The target was a type II toxin-antitoxin system MqsR family toxin from Pseudomonadota.

Target sequence: MPVKRTPHHDLKAIQAKFADVDTLEITSKAARDAQKIGYSLEDIVDVVQALEPGDFIKSETAHNPPNHRLWHDTYNIPCDGLWLYLKFAGETLIDVVLTSFKEV

Starting nanobody (VHH) sequence, numbered sequentially along the chain: QVQLVESGGGLVQAGGSLRLSCAASGSDYSIGTMGWYRQAPGKQRELVAAISVDGRTSYGDFVKGRFTISRGNAKNTVYLQMNSLSVEDTAVYYCAAQADGNGEDNDPYWGQGTQVTVSS

Predicted structure:
């Protein structure tokens, strides 16, 4: 499956899209995982805004099921006494969703 | 493959200090966030400190200002200065590093660990 070393979804565009709780697109699983470690939706928005380009790990297409159009952008960020893992998944910025928010 | 080599552990008296080092080596990978976890017998592994490529840090609540993580100029080496050590700090300390060559989702490379023992 294709993997690349630059984000598929532009980080600044992600941050602009998800700048508010009302505009945040997040899966129920990611939201529950965040709540288990003390993060409200507002806190999640704050973490997304704190991401820097150097926090990017990799971009790769979906594996299960395989989909060459669906890109997963993975980030790691140290904050709040934690080391966090975030993943954004989508074909384009229009349909991108935060699908993972958990501890490393 | 990335290999992480820890050093600097050992036996120290309560109130003392140790400096842990971790160097990443191996294939030419881009090393991202690095950090230290620790695990005492019968306890869950817990984050001690993490540092991003650009120097932002995160410390576990139990650290309370006693430890400082830093990163070497080449960014493949991380240090943990541990001051004011107490018996509760006795554990195996594991270096961890995220690299773009990881095969598994959310699974950093781990060192083999270095024992820190604090005696009263």
């Amino acid at each position: 499956m294709p993997v690349k070393r630059t984000p598929h979804h532009d980080l600044k565009a992600i941050q602009a899209k998800f700048a508010d709780v009302d505009t945040l697109e997040i899966t129920s699983k990611a939201a529950r995982d965040a709540q288990k470690i003390g993060y409200s939706l507002e806190d999640i928005v704050d973490v997304v805004q704190a991401l820097e380009p150097g926090d990017f790990i990799k971009s790769e297409t979906a594996h299960n099921p395989p989909n060459h159009r669906l890109w997963h952008d993975t980030y790691n960020i140290p904050c709040d006494g934690l080391w966090l893992y975030l993943k954004f998944a989508g074909e384009t910025l229009i349909d991108v969703v935060l699908t993972s928010f958990k501890e490393v | 493959q990335v290999q992480l080599v820890e050093s600097g552990g050992g036996l120290v008296q309560a109130g003392g200090s140790l400096r842990l080092s971790c160097a990443a080596s191996g294939s030419d990978y881009s090393i991202g966030t690095m950090g230290w976890y620790r695990q005492a017998p019968g306890k869950q592994r817990e984050l001690v400190a993490a540092i991003s490529v650009d120097g932002r840090t995160s410390y576990g609540d139990f650290v309370k200002g006693r430890f400082t993580i830093s990163r070497g100029n080449a960014k493949n080496t991380v240090y943990l200065q541990m001051n004011s050590l107490s018996v509760e700090d006795t554990a195996v300390y594991y270096c961890a590093a995220q690299a773009d060559g990881n095969g598994e989702d959310n699974d950093p490379y781990w060192g083999q660990g270095t024992q820190v023992t604090v005696s009263s």

Every structure and effect described here was computed by a prediction model, and none was measured.

## Variant 1: S30I

Scoring S30I suggested essentially unchanged predicted binding. Ser30, in the binder's CDR1, only grazed target Arg5, and isoleucine found no steady partner. Elsewhere, binder Asp105 gained a salt bridge to target Lys58 but also approached the like-charged Glu60. The starting design remained the baseline, the design to beat.

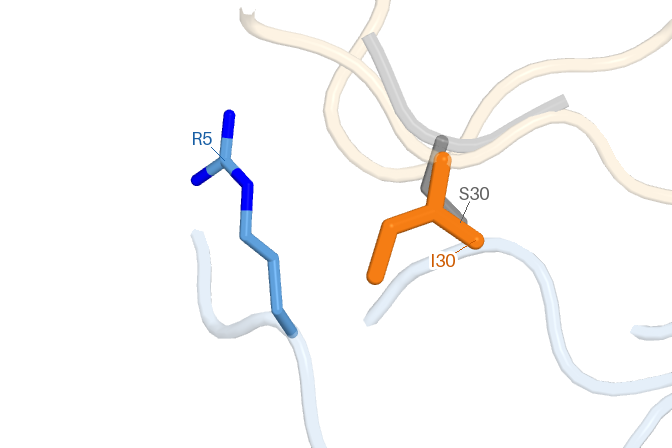
S30I beside target Arg5, with the old side chain gray, the new one orange and the target blue. The close-ups each come from a single predicted structure, whose polar contacts are dashed; the description keeps to bonds found in a majority of the models.

## Variant 2: Q98M

Q98M was predicted to be favorable for binding. In CDR3, Gln98 lay against target Ile57 and Asn76. Methionine kept those contacts and also reached target Trp83 and Val104. A flexible, nonpolar side chain probably suited these largely hydrophobic surroundings better than an amide did. This variant became the baseline.

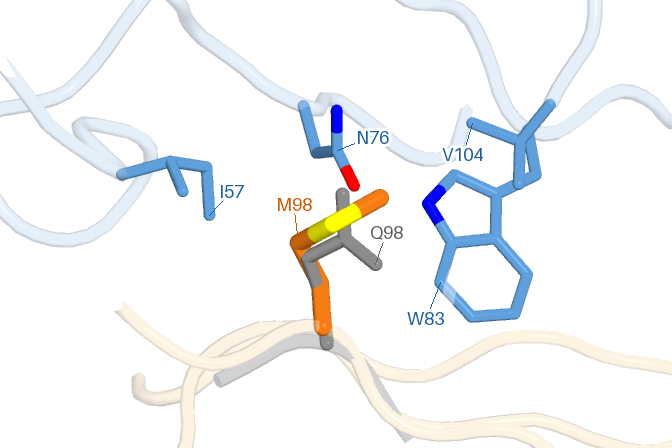
Q98M among target Ile57, Asn76, Trp83 and Val104.

## Variant 3: N102S

For N102S, the computed binding verdict was favorable. Asn102 in CDR3 had no steady target contact, and serine only brushed target Lys58, so the contacts did little to explain the gain. The swap joined Q98M in the baseline.

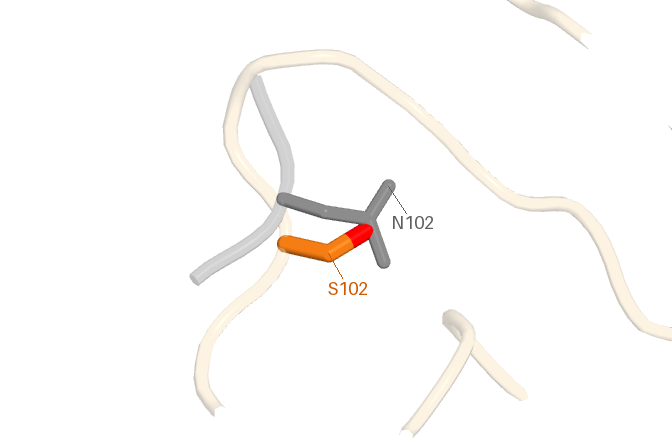
N102S, with no target residue close enough to be drawn.

## Variant 4: G32L

According to the prediction, G32L made the binder worse at holding the target. Gly32 in CDR1 had skimmed target Ile57. Leucine settled against that residue, but binder Met98 lost its contact with target Val104. Because Met98 also leaned on Ile57, the added bulk may have disturbed a useful neighbor. Glycine stayed.

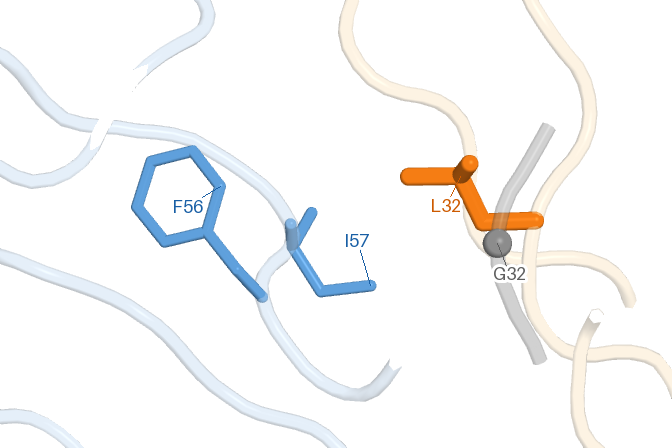
G32L near target Phe56 and Ile57.

## Variant 5: Y29F/M98Q/D100S

Our calculations indicated that Y29F/M98Q/D100S disfavored complex formation. CDR1 position 29 remained at the fringe of target Arg5 with either ring. Gln98 hydrogen-bonded to target Asn76 but lacked methionine's reach to Val104, while serine at CDR3 position 100 gave up aspartate's salt bridge to target Arg5. Either loss could have contributed, and the baseline was retained.

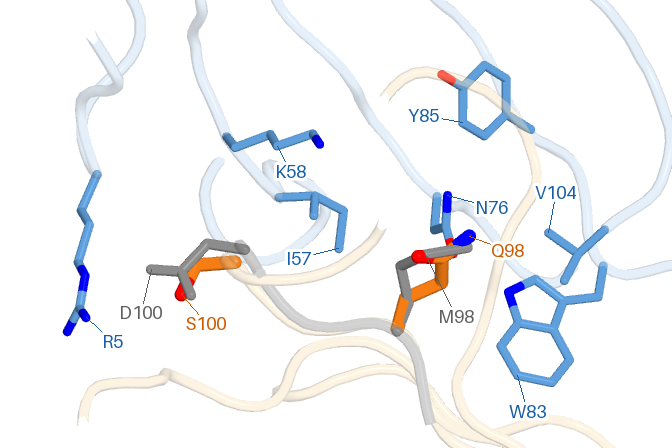
M98Q/D100S with target residues including Arg5, Ile57, Asn76 and Val104.

## Variant 6: R56L

Scoring R56L suggested much poorer predicted binding. Arg56 in CDR2 had rested against target Glu52 and formed a salt bridge with target Asp55. With leucine, the binder could not be placed reliably. This acidic patch probably called for a positive charge, which leucine could not supply. Arginine stayed.

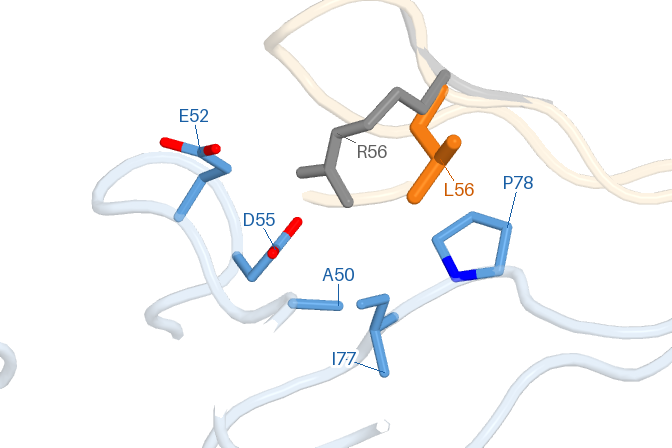
R56L near target Ala50, Glu52, Asp55, Ile77 and Pro78.

## Variant 7: Y29K/S58Q/N106Y

Y29K/S58Q/N106Y was predicted to be strongly unfavorable for binding. Tyr29 had been marginal, but Ser58 in CDR2 had nestled against target Pro78, Cys79 and Gly81, hydrogen-bonding to the backbone of Gly81 and Leu82. Asn106 in CDR3 had met target Tyr85, Lys102 and the backbone of Glu103. Larger residues may have fitted poorly at either site, although no dependable complex emerged to show it. None of the swaps was kept.

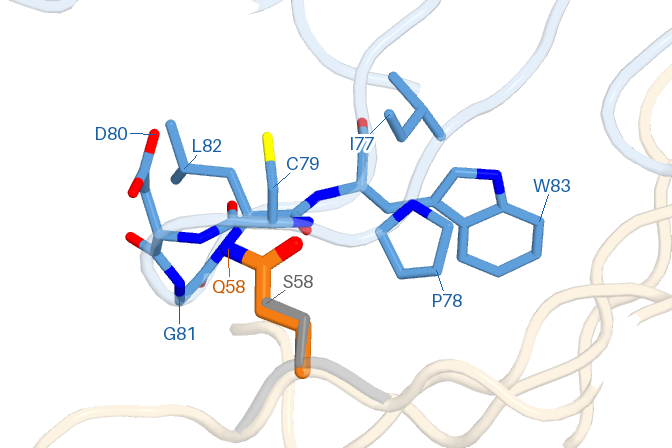
S58Q laid onto the earlier design's pose, beside target Ile77 through Trp83.

## Variant 8: M98Q

For M98Q alone, the computed verdict was strongly unfavorable. Glutamine still touched target Ile57 and Asn76 but lost Val104, supporting the idea that this site preferred a nonpolar side chain. The penalty was larger than when Y29F/D100S accompanied the same swap, a difference the contacts did not explain. Met98 remained.

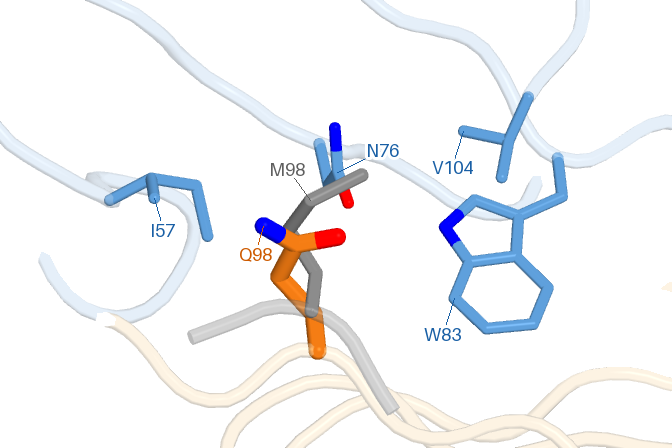
M98Q among target Ile57, Asn76, Trp83 and Val104.

## Variant 9: R56L/M98N/D100P

According to the prediction, R56L/M98N/D100P made the binder far worse at holding the target. The swaps removed the side chains that formed salt bridges to target Asp55 and Arg5, and replaced methionine with a short amide. Proline may also have constrained CDR3. The resulting placement was too uncertain to interpret, but R56L had already caused a large loss by itself. The baseline stood.

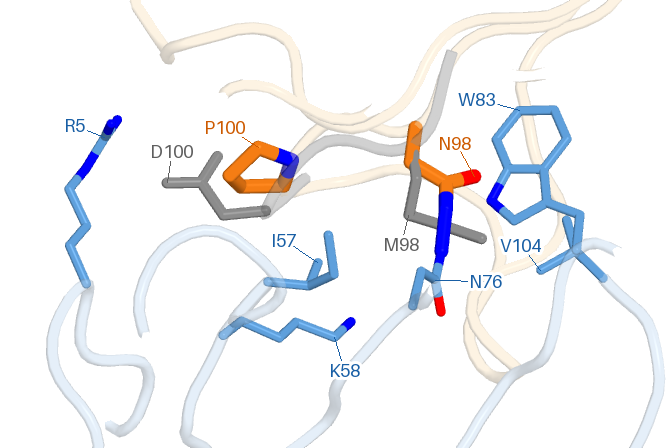
M98N/D100P with target residues including Arg5, Ile57, Asn76 and Val104.

## Variant 10: S58Y

Our calculations indicated that S58Y strongly disfavored complex formation. Tyrosine contacted target Pro78 and Trp83 in a different binding pose, without serine's hydrogen bonds to the backbone of target Gly81 and Leu82. Both side chains carry a hydroxyl, but tyrosine holds it beyond a bulky ring, probably too far out for this close fit. Ser58 was kept.

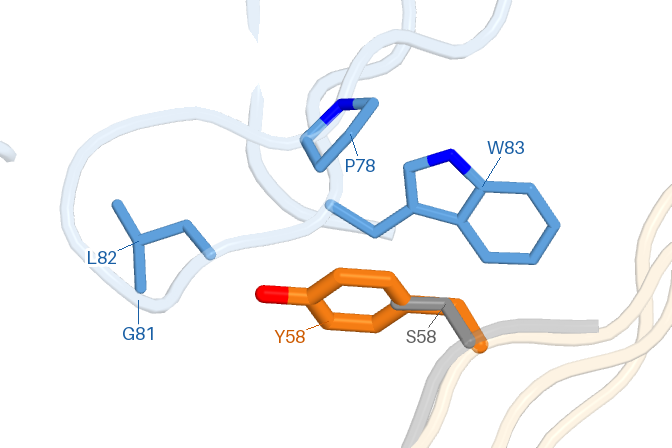
S58Y near target Pro78, Gly81, Leu82 and Trp83, with the old binder laid onto the new pose.

## Variant 11: S30I/A99S/D105E

Scoring S30I/A99S/D105E suggested better predicted binding. In CDR3, Asp105 had hydrogen-bonded to target Tyr85 and paired with Lys87, but sat near the negative charge of target Glu60. The longer Glu105 lost that hydrogen bond yet stayed against Tyr85, kept the Lys87 bridge and avoided Glu60. It also added a salt bridge to target Lys102 and a hydrogen bond to target Ser100.

Ile30 now rested on target Arg5, while position 99 still only grazed target Ile57. Binder Thr33 and Ala50 both gained contact with target Pro78, and Thr33 with Asn76. Glutamate's extra reach offered a plausible explanation, especially as S30I had been neutral earlier, but D105E was never tested alone. All three swaps entered the baseline.

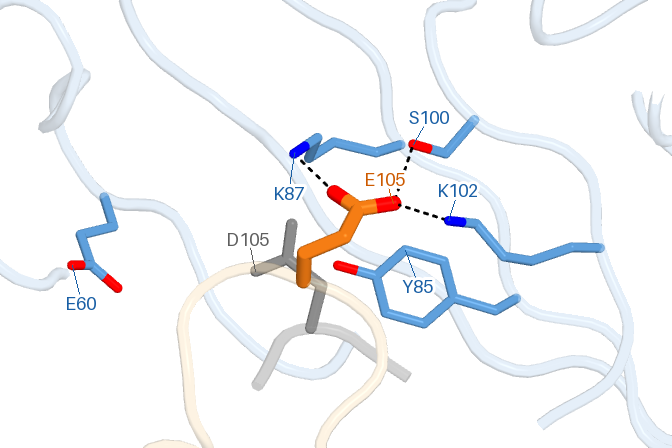
D105E among target Glu60, Tyr85, Lys87, Ser100 and Lys102.

## Variant 12: A96R

A96R was predicted to be strongly unfavorable for binding. Ala96, at the base of CDR3, had sat against target Trp83, and the arginine variant yielded no trustworthy arrangement of the two proteins. A space suited to a methyl group probably could not take a long, charged side chain. Alanine stayed.

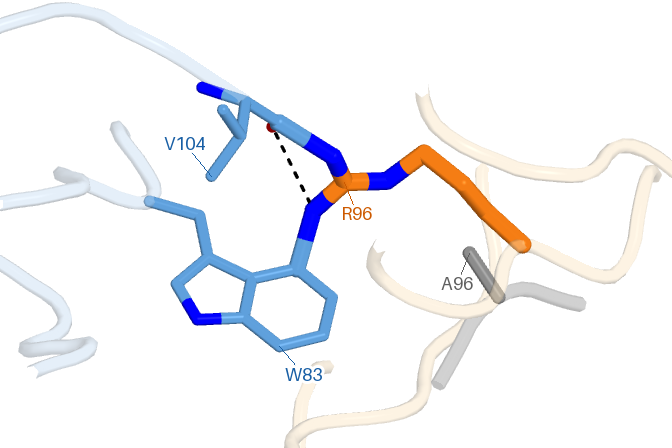
A96R beside target Trp83 and Val104.

## Variant 13: T33W/E104F/E105D

For T33W/E104F/E105D, the computed verdict was strongly unfavorable. In CDR1, Trp33 preserved threonine's contacts with target Asn76, Pro78 and Trp83 and added a hydrogen bond to Asp55. In CDR3, Phe104 stayed against target His63 but lost the backbone hydrogen bond to Tyr85, and Asp105 held none of glutamate's contacts.

Binder Met98 gained contact with target Trp83, but binder Tyr37, Ser52 and Asp54 lost their respective links to target Val104, Pro78 and Gly54. The shorter acid and the bulky rings may each have contributed. The baseline did not change.

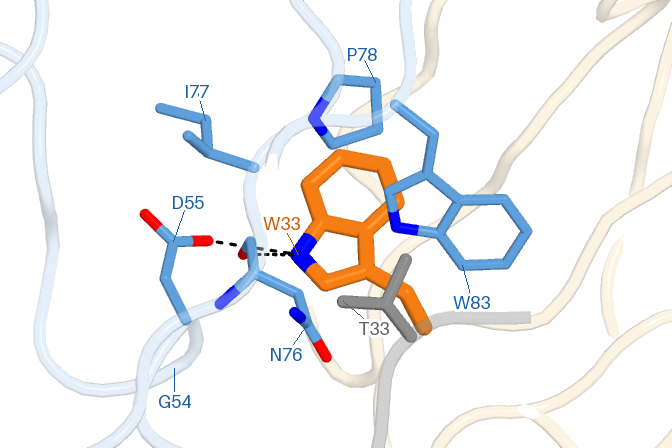
T33W with target residues including Asp55, Asn76, Pro78 and Trp83.

## Variant 14: I30R

According to the prediction, I30R left the binder about as good at holding the target as before. Arginine traded isoleucine's packing against target Arg5 for a hydrogen bond to the backbone of target Ile57, while bringing its own positive charge near Arg5. Binder Thr33 and Ala50 lost contact with target Pro78, and binder Arg56 lost a hydrogen bond. Gains and losses may have roughly cancelled, and Ile30 was retained.

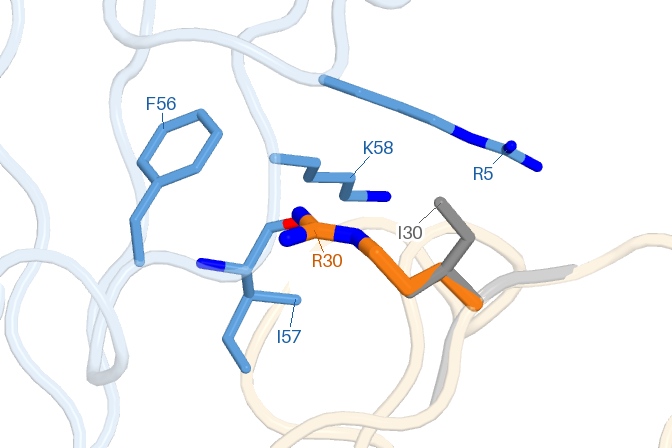
I30R near target Arg5, Phe56, Ile57 and Lys58.

## Variant 15: D28Y/G32L/A50L

Our calculations indicated that D28Y/G32L/A50L strongly disfavored complex formation. The backbone of Asp28 in CDR1 had hydrogen-bonded to target Arg5, and Ala50 in CDR2 had fitted against target Pro78 and Trp83. G32L was already unfavorable alone, and leucine at position 50 may have added crowding. Without a credible model of the complex, the causes could not be separated. The swaps were dropped.

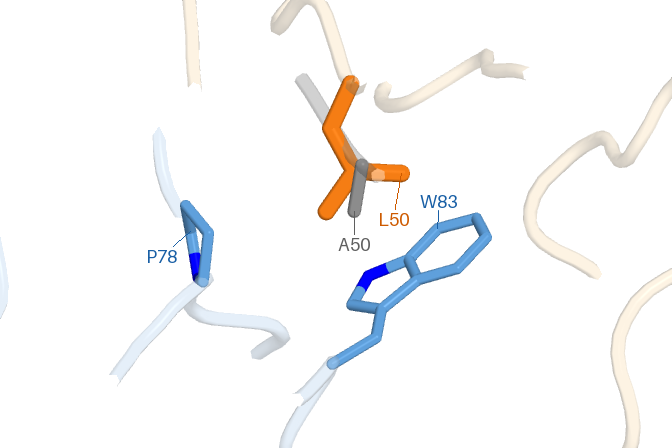
A50L beside target Pro78 and Trp83.

## Variant 16: R56V

Scoring R56V suggested much poorer predicted binding. In this baseline, Arg56 formed salt bridges with target Glu52 and Asp55, lay against target Ile77 and hydrogen-bonded to the backbone of target Ala50. Valine, like leucine before it, left the binder without a reliable placement, probably because it lacked both the charge and the reach. Arg56 stayed.

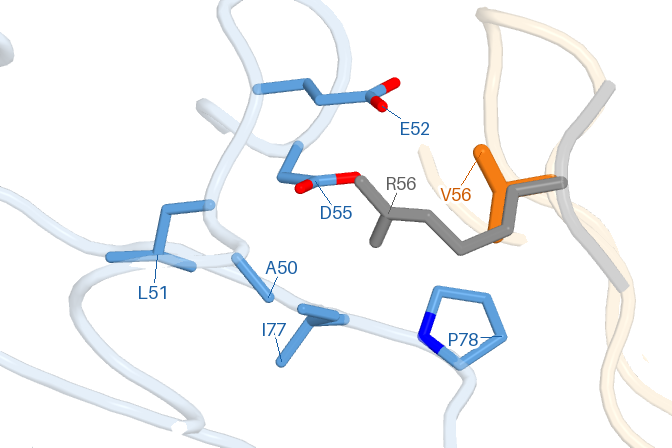
R56V laid onto the earlier design's pose, near target residues including Ala50, Glu52, Asp55 and Ile77.

## The best design and what the target favored

The best design was variant 11, which carried S30I/Q98M/A99S/N102S/D105E relative to the start and was predicted to bind far better.

Final sequence: QVQLVESGGGLVQAGGSLRLSCAASGSDYIIGTMGWYRQAPGKQRELVAAISVDGRTSYGDFVKGRFTISRGNAKNTVYLQMNSLSVEDTAVYYCAAMSDGSGEENDPYWGQGTQVTVSS

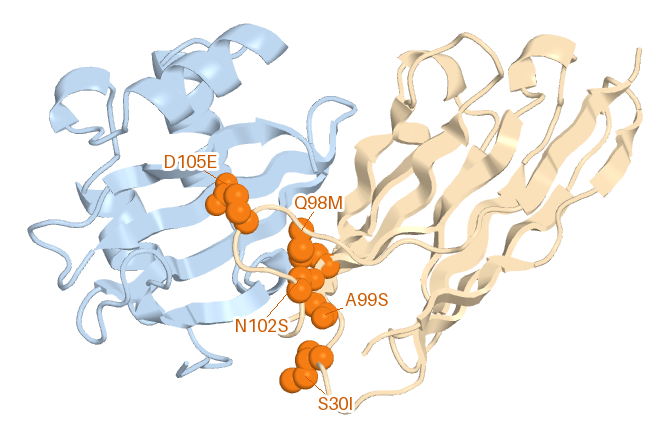
The whole final complex, with the target pale blue, the binder pale orange and the side chains that differ from the start as orange spheres.

The predictions favored a close, largely nonpolar fit around target Trp83 and Pro78, supplied by binder Thr33, Ala50 and Ala96 along with the untested framework residues Tyr37 and Leu47. Nearby, they preferred methionine to glutamine at binder position 98, against target Ile57 and Val104, and a small serine at position 58 to bond with the target backbone.

Around that core, they favored complementary charges with enough reach. The clearest case was binder Arg56 facing target Glu52 and Asp55. Binder Glu105 facing target Lys87 and Lys102, and binder Asp100 facing target Arg5, had support only from combined swaps. Binder Ser102 helped for unclear reasons, while position 30 tolerated varied chemistry.

The predictions argued against replacing Arg56 with a hydrophobic residue, returning position 98 to an amide, or putting bulky side chains at binder positions 32, 58 and 96, with less certain warnings against bulk at 33 and 50.